Interviewer: The target is a YbjN domain-containing protein from Pseudomonadota, possibly just one domain of it: MFVSVNRQTATGGQCCEVEVWMQGSDKVVKGLSAQQLEDWLDQAGIRHERCGDCDGYHFAELEAMVEGMECRLFFEQDVILISTEMEIRPAAILPAVAETARLNMEFTNLKIFVDLNDQTMPHLVMGDTLSLRAGLTFEQLLNFIQETLNTTQLVIEDCQRMGYLYSDEQEPDTLH

The starting design is a 73-residue minibinder: AYDIIYRFERIFLRIFRYYKRRYNNGKLTKRQRKDFNKFYKYYEKFRKFFKKKKGGKKARKIFLKFFREFFLP

Predicted complex (target, then binder):
């Protein structure tokens, strides 16, 4: 996130441009379009890939933490949803269910649950939504994405530490 | 009574299906195989009680032992 230029220069010209830039970033956009969303993601330097089989945008950097994990932004009429889904070991099903109350209390911006669909593998699902009904600024979008992905990463790290994932890196051989 | 017993069977069947699918597709890793072997030991015992549609104390005892030995702390 590039933010203030005021800290970099003693020239008045650069300070003026930073103020205009920051004020323009605070403009409320009502009826955000998919193109505007993509432009804002590019402006923020957030890597994203449009899903070929879904209507979402993938956050590839976070997905790299766990093989097969999906971390997606969905853009619907009046809401943005960020949803992360990762496979967990069947041995982790019950302890993960038991942990959801603590995880939801610790990470109050997320909704976290275990998905036990009979036709799919067990998953831990976590997500957060942002309402667009009052409009949205660039900074609000950026803060929402950053906060959601940061807390999601912390949950993933907890799951790795607790041994809930097959993709967890096993203890390396002591030869290293 | 049947609903309670059927819920235990459903959990066991879901875990069995997970490992069996990976086994059939040749995708069962060493770590997954270790978990599956541990699970299967209890699944076979539990399956005999479900096949006879007997529940109660013996089925609960096996399920509690499975809980302690298969699921992570």

How does it sit?

Designer: All structures and binding effects here are computed predictions, not measurements. The binder's first helix lies across target Pro90 and the loop from Leu116 to Pro122. Its second helix meets target Arg89 and Tyr166, while its third helix and tail cover the hydrophobic stretch from target Pro90 to Pro95. Every residue we discuss numbered above 73 is the target's, and the rest are the binder's.

Interviewer: Binder Arg14 forms a salt bridge with target Asp118 and a hydrogen bond to Leu116's backbone. What happens to binding with R14L?

Designer: It is predicted to stay roughly unchanged, so the start remains the running best. Leucine loses both polar links but still touches Leu116, suggesting those links are dispensable.

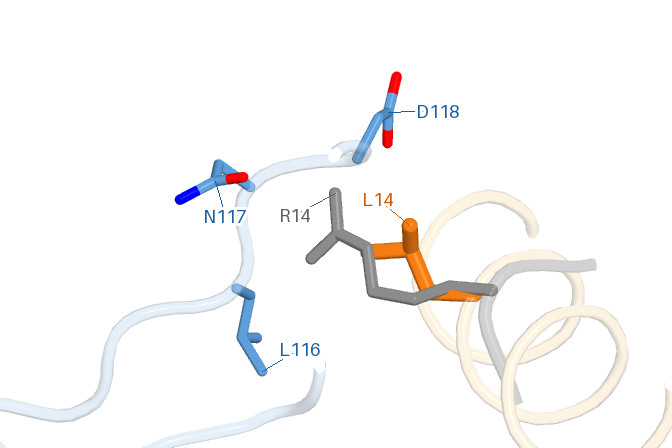
R14L beside target Leu116, Asn117 and Asp118, with the old side chain gray, the new one orange and target residues blue. Throughout, dashed lines are the polar contacts of just the one model drawn; some don't hold up in repeat predictions, and the text doesn't count them.

Interviewer: Arg31 rests against target Tyr166 and bonds to its backbone, but sits near the similarly charged Arg89. True or false: R31Q weakens binding.

Designer: True, as predicted here. The mutant has no reliable pose. Perhaps arginine's contacts outweigh the repulsion.

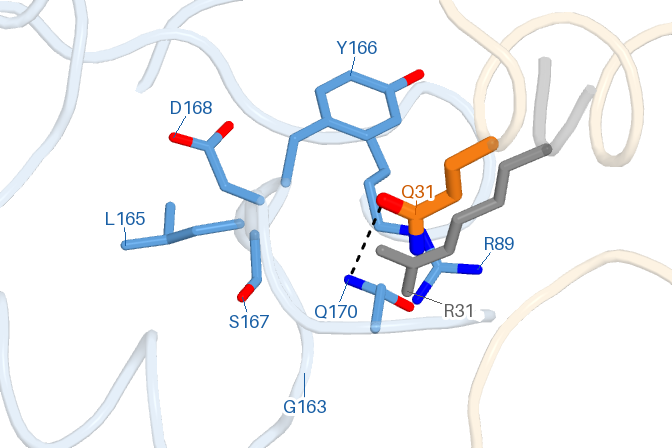
R31Q near target Arg89, Leu165 and Tyr166.

Interviewer: In the tail, Phe71 touches target Ala91, Leu94 and Pro95, while Leu72 touches Arg89, Ala91, Ala92 and Tyr164. What is the expected effect of F71Y/L72I?

Designer: It is expected to diminish binding. Placement becomes uncertain. The added hydroxyl or the altered branching might fit this largely nonpolar patch poorly.

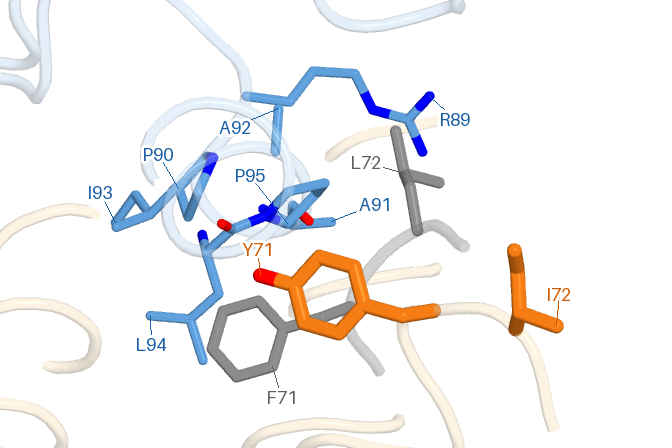
F71Y/L72I overlaid on the earlier pose, beside target Arg89 through Pro95.

Interviewer: Arg21 only grazes target Asp118, Gln119 and Thr120. What happens to affinity with R14L/R21E?

Designer: Predicted affinity holds steady. Leu14 touches Leu116 and Glu21 makes no lasting contact, so the charge reversal seems tolerated at this edge.

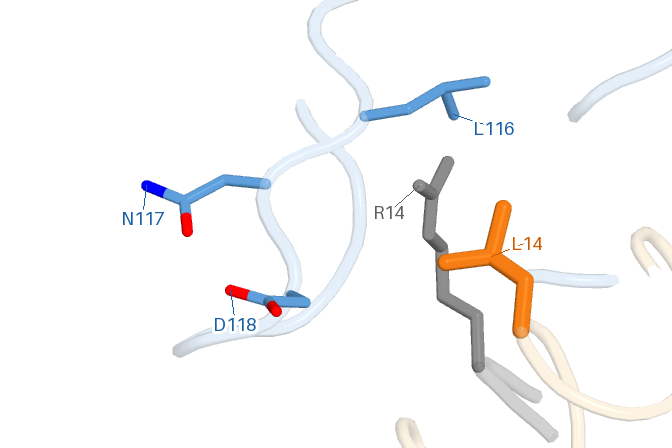
R14L beside target Leu116, Asn117 and Asp118.

Interviewer: What if we replace the arginines contacting target Asp118 and Tyr166 using R14F/R31V?

Designer: Modelled binding hardly changes. Phe14 spreads across Ile93, Leu116 and Gln119 through Pro122, Val31 still touches Tyr166, and binder Tyr18 gains a hydrogen bond to Glu87. These gains may offset the lost arginine bonds.

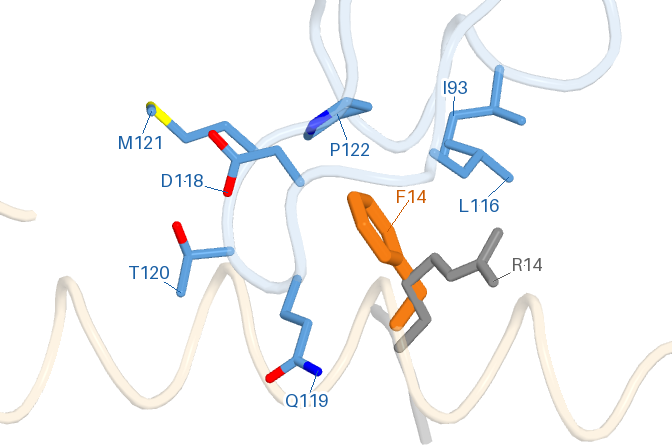
R14F among target Ile93, Leu116, Met121 and Pro122.

Interviewer: Arg17 just brushes target Asp118. True or false: R17Y makes a weaker binder.

Designer: True, it is predicted to be weaker, with no dependable pose. That faint contact hardly explains it, though losing a positive charge near Asp118 might matter.

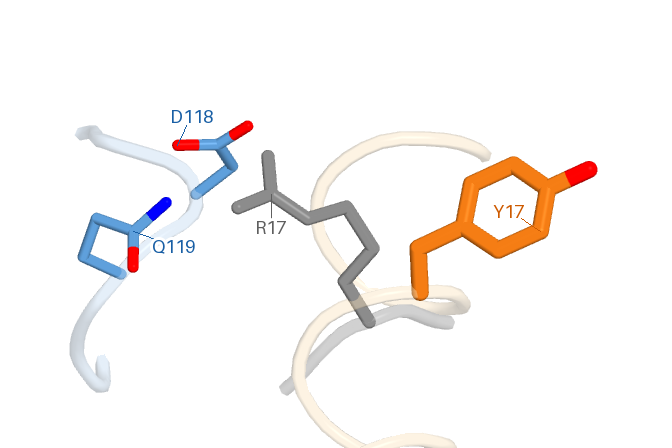
R17Y near target Asp118 and Gln119.

Interviewer: Arg10 pairs with target Asp118, and Phe71 covers Leu94 and its neighbors. What should we expect from R10Q/F71L?

Designer: Diminished binding is expected. The mutant cannot be placed reliably, and either the missing charge or the missing ring could be responsible.

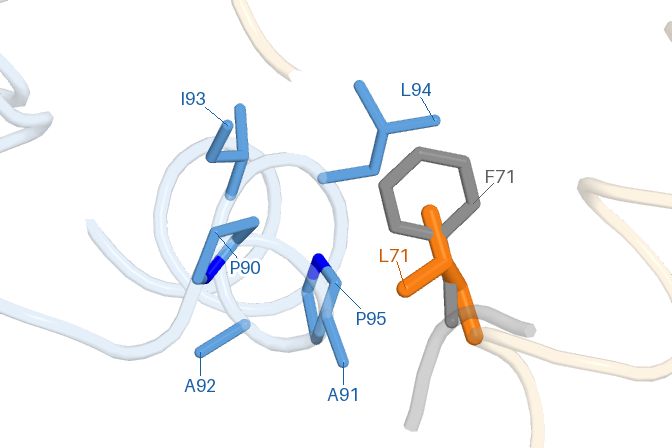
F71L overlaid on the earlier pose, beside target Pro90 through Pro95.

Interviewer: Phe70 lies against target Pro90 and Ala91, and Arg17 skims Asp118. What happens to affinity with R17K/F70V?

Designer: Predicted affinity falls, and the pose is uncertain. Lysine preserves the charge, so I suspect valine's shorter reach, but neither mutation is isolated.

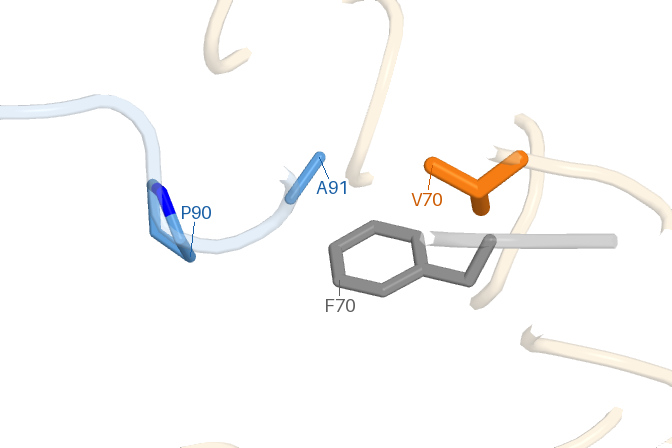
F70V overlaid on the earlier pose, beside target Pro90 and Ala91.

Interviewer: Asp35 forms a salt bridge with target Arg89 and a hydrogen bond with Tyr166. What happens if it changes along with the tail, in D35V/F71I?

Designer: Modelled binding gets weaker, and no trustworthy pose emerges. Valine cannot make those polar links, though removing the Phe71 ring may also hurt.

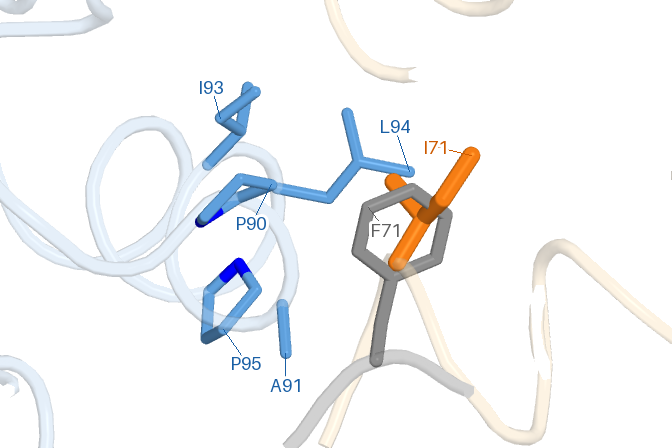
F71I overlaid on the earlier pose, near target Ala91, Leu94 and Pro95.

Interviewer: Tyr19 touches target Pro90 and hydrogen-bonds to Tyr166, while Leu72 sits against Ala91. True or false: Y19L/L72M weakens binding.

Designer: True, according to the prediction. Losing tyrosine's hydrogen bond is a plausible cause, but two mutations and an unsettled pose leave that open.

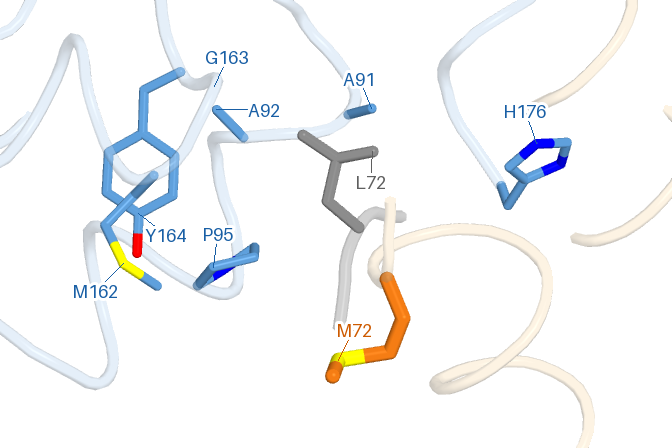
L72M near target Ala91, Ala92 and Tyr164.

Interviewer: Gln32 leans on target Tyr166, and Arg14 on Leu116 and Asp118. What is the expected effect of R14L/Q32M?

Designer: It is expected to enhance binding, and it becomes the running best. Leu14 touches Leu116, and Met32 touches Tyr166. Since R14L alone is neutral, methionine probably helps, at least in this pairing. Its flexible, nonpolar side chain suits an aromatic ring.

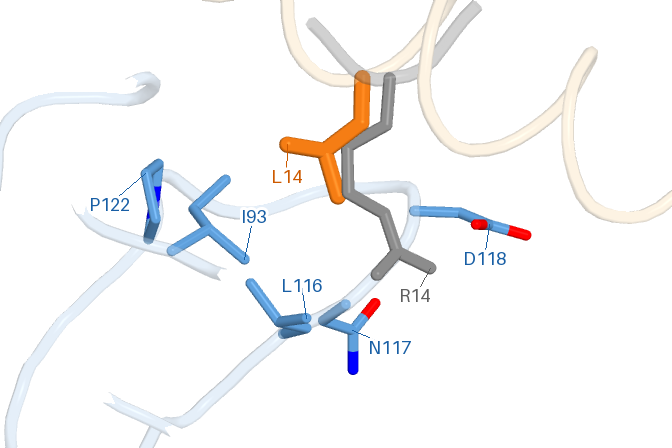
R14L near target Ile93, Leu116 and Asp118.

Interviewer: On that background, what happens to affinity with F71I alone, replacing the ring against target Ala91, Leu94 and Pro95?

Designer: Predicted affinity falls sharply, leaving no reliable pose. This isolates Phe71, whose broad ring probably covers the patch in a way isoleucine cannot.

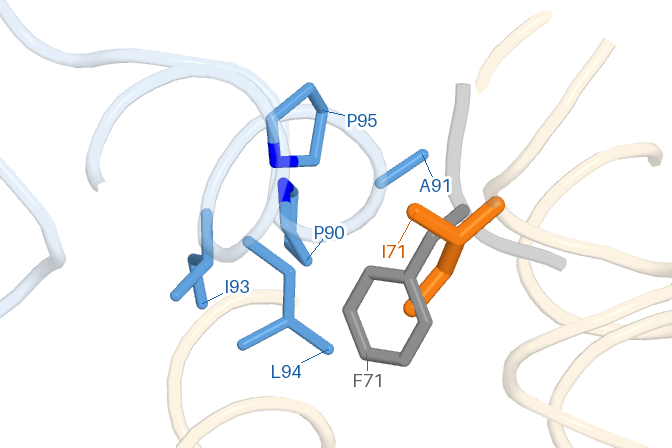
F71I overlaid on the earlier pose, beside target Ala91, Leu94 and Pro95.

Interviewer: In the running best, neither Arg10 nor Lys30 consistently contacts the target. What happens with R10L/K30A?

Designer: Binding is predicted to weaken. Neither replacement makes steady contact, yet binder Leu72 loses its hold on Arg89 and Ala91. The effect may be indirect, as local contacts don't explain it.

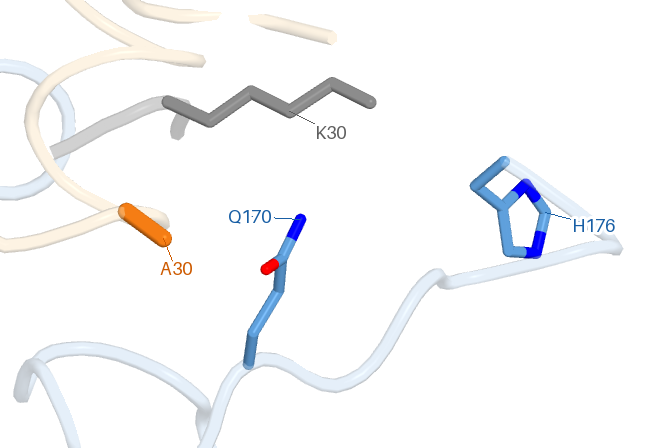
K30A with target Gln170 and His176.

Interviewer: Tyr18 touches target Glu87, Pro90, Met121, Pro122 and Tyr166. True or false: Y18W makes a weaker binder.

Designer: False, it is predicted to be stronger, and Y18W joins the running best. Tryptophan nestles among Pro90, Ile93, Thr120, Met121 and Pro122, with hydrogen bonds to the backbones of Asn117 and Thr120. The larger ring likely fills this site better while its NH engages the loop.

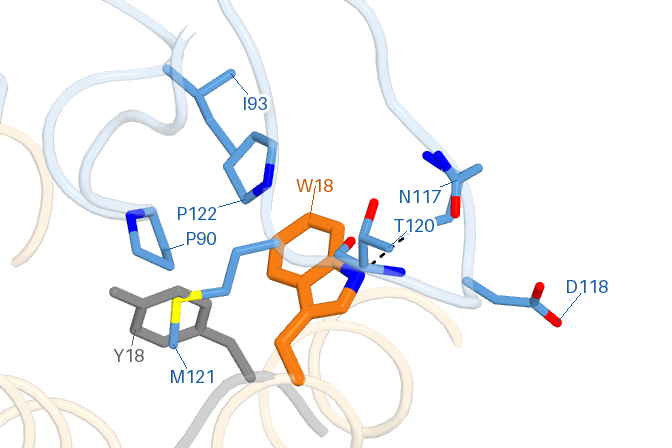
Y18W among target Pro90, Ile93, Asn117, Thr120 and Met121.

Interviewer: Tyr19 now touches target Pro90 and Met121 and still bonds to Tyr166. What is the expected effect of Y19F?

Designer: It is expected to diminish binding. Phenylalanine keeps the packing but loses the hydrogen bond, which points to the hydroxyl as useful.

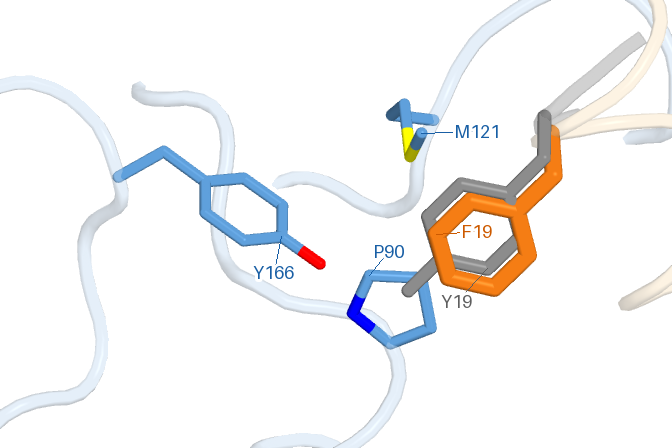
Y19F beside target Pro90, Met121 and Tyr166.

Interviewer: Trp18 bonds to the target loop's backbone, while Lys30 has no steady partner. What happens to affinity with W18M/K30Y?

Designer: Computed affinity falls. Met18 keeps the same packing partners without the hydrogen bonds, and Tyr30 reaches Glu171 and Pro172. Binder Arg21 and Arg31 also lose bonds to the target backbone. Those losses may outweigh the added packing, though I cannot separate the mutations.

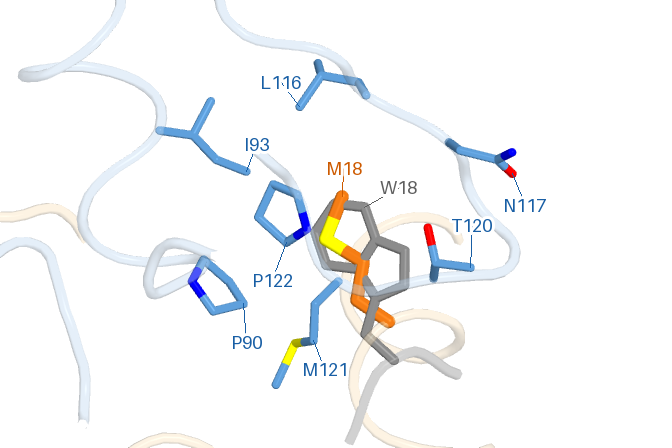
W18M among target Pro90, Ile93, Asn117 and Thr120.

Interviewer: Leu72 contacts target Arg89, Ala91, Ala92 and Tyr164, and its backbone bonds to Ala91's. What happens with L72F?

Designer: Very little in predicted binding, so leucine stays. Phe72 trades all those contacts for Leu94. The new packing may compensate, or the old contacts may matter less than they appear to.

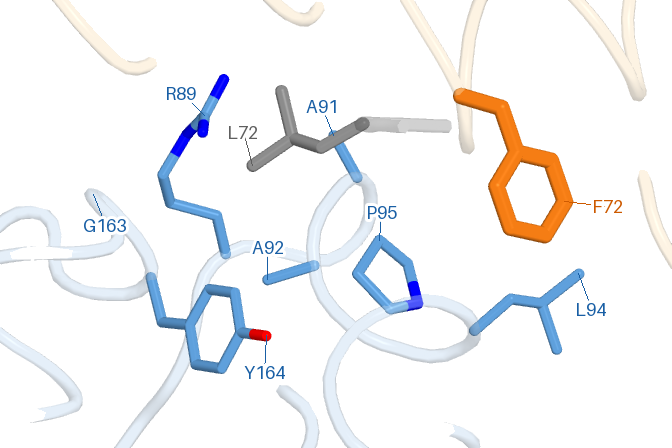
L72F near target Arg89, Ala91, Leu94 and Tyr164.

Interviewer: Arg22 forms a salt bridge with target Glu87, and Leu64 has no lasting target contact. True or false: R22K/L64K weakens binding.

Designer: False, predicted binding strengthens, and both mutations are kept. Lys22 retains the bridge and adds contact with Met121, Lys64 stays off the target, and binder Arg31 loses its bond to Tyr166's backbone. A better fit at 22 or added charge at 64 could be responsible.

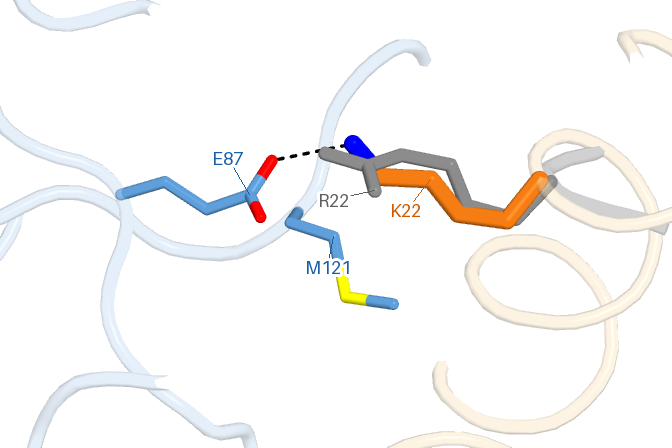
R22K beside target Glu87 and Met121.

Interviewer: Which design is best overall?

Designer: The one carrying R14L/Y18W/R22K/Q32M/L64K, predicted to bind far better than the start, with a confidently modelled interface: AYDIIYRFERIFLLIFRWYKRKYNNGKLTKRMRKDFNKFYKYYEKFRKFFKKKKGGKKARKIFKKFFREFFLP

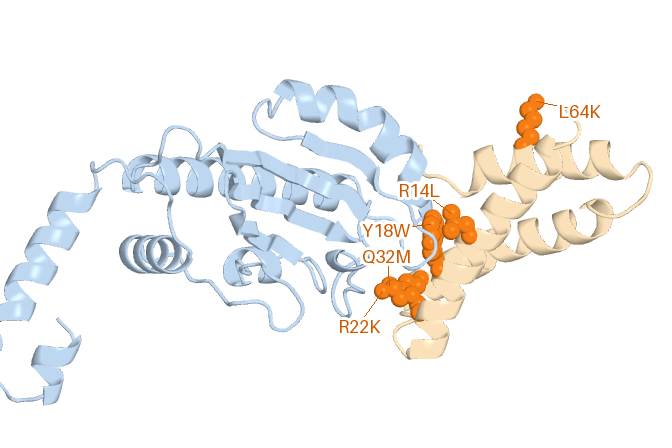
The final complex, with the target pale blue, the binder pale orange and side chains that differ from the start as orange spheres.

Interviewer: So what does this target want from a binder?

Designer: The predictions favor tryptophan at binder position 18, packed between target Pro90 and the Met121 loop and bonded to that loop's backbone. They favor surrounding target Tyr166 with the hydroxyl of Tyr19 and a nonpolar Met32, and covering target Ala91 and Leu94 with Phe71. The best design also keeps Phe70 against Pro90, a positive residue at 22 for Glu87 and an acidic one at 35 for Arg89, though no single mutation isolates these.

Position 14 tolerates leucine, and 72 tolerates phenylalanine. The predictions argue against shrinking Phe71, removing the Tyr19 hydroxyl, or introducing R31Q or R17Y. They also caution against assuming that a positive residue with little target contact is free to change.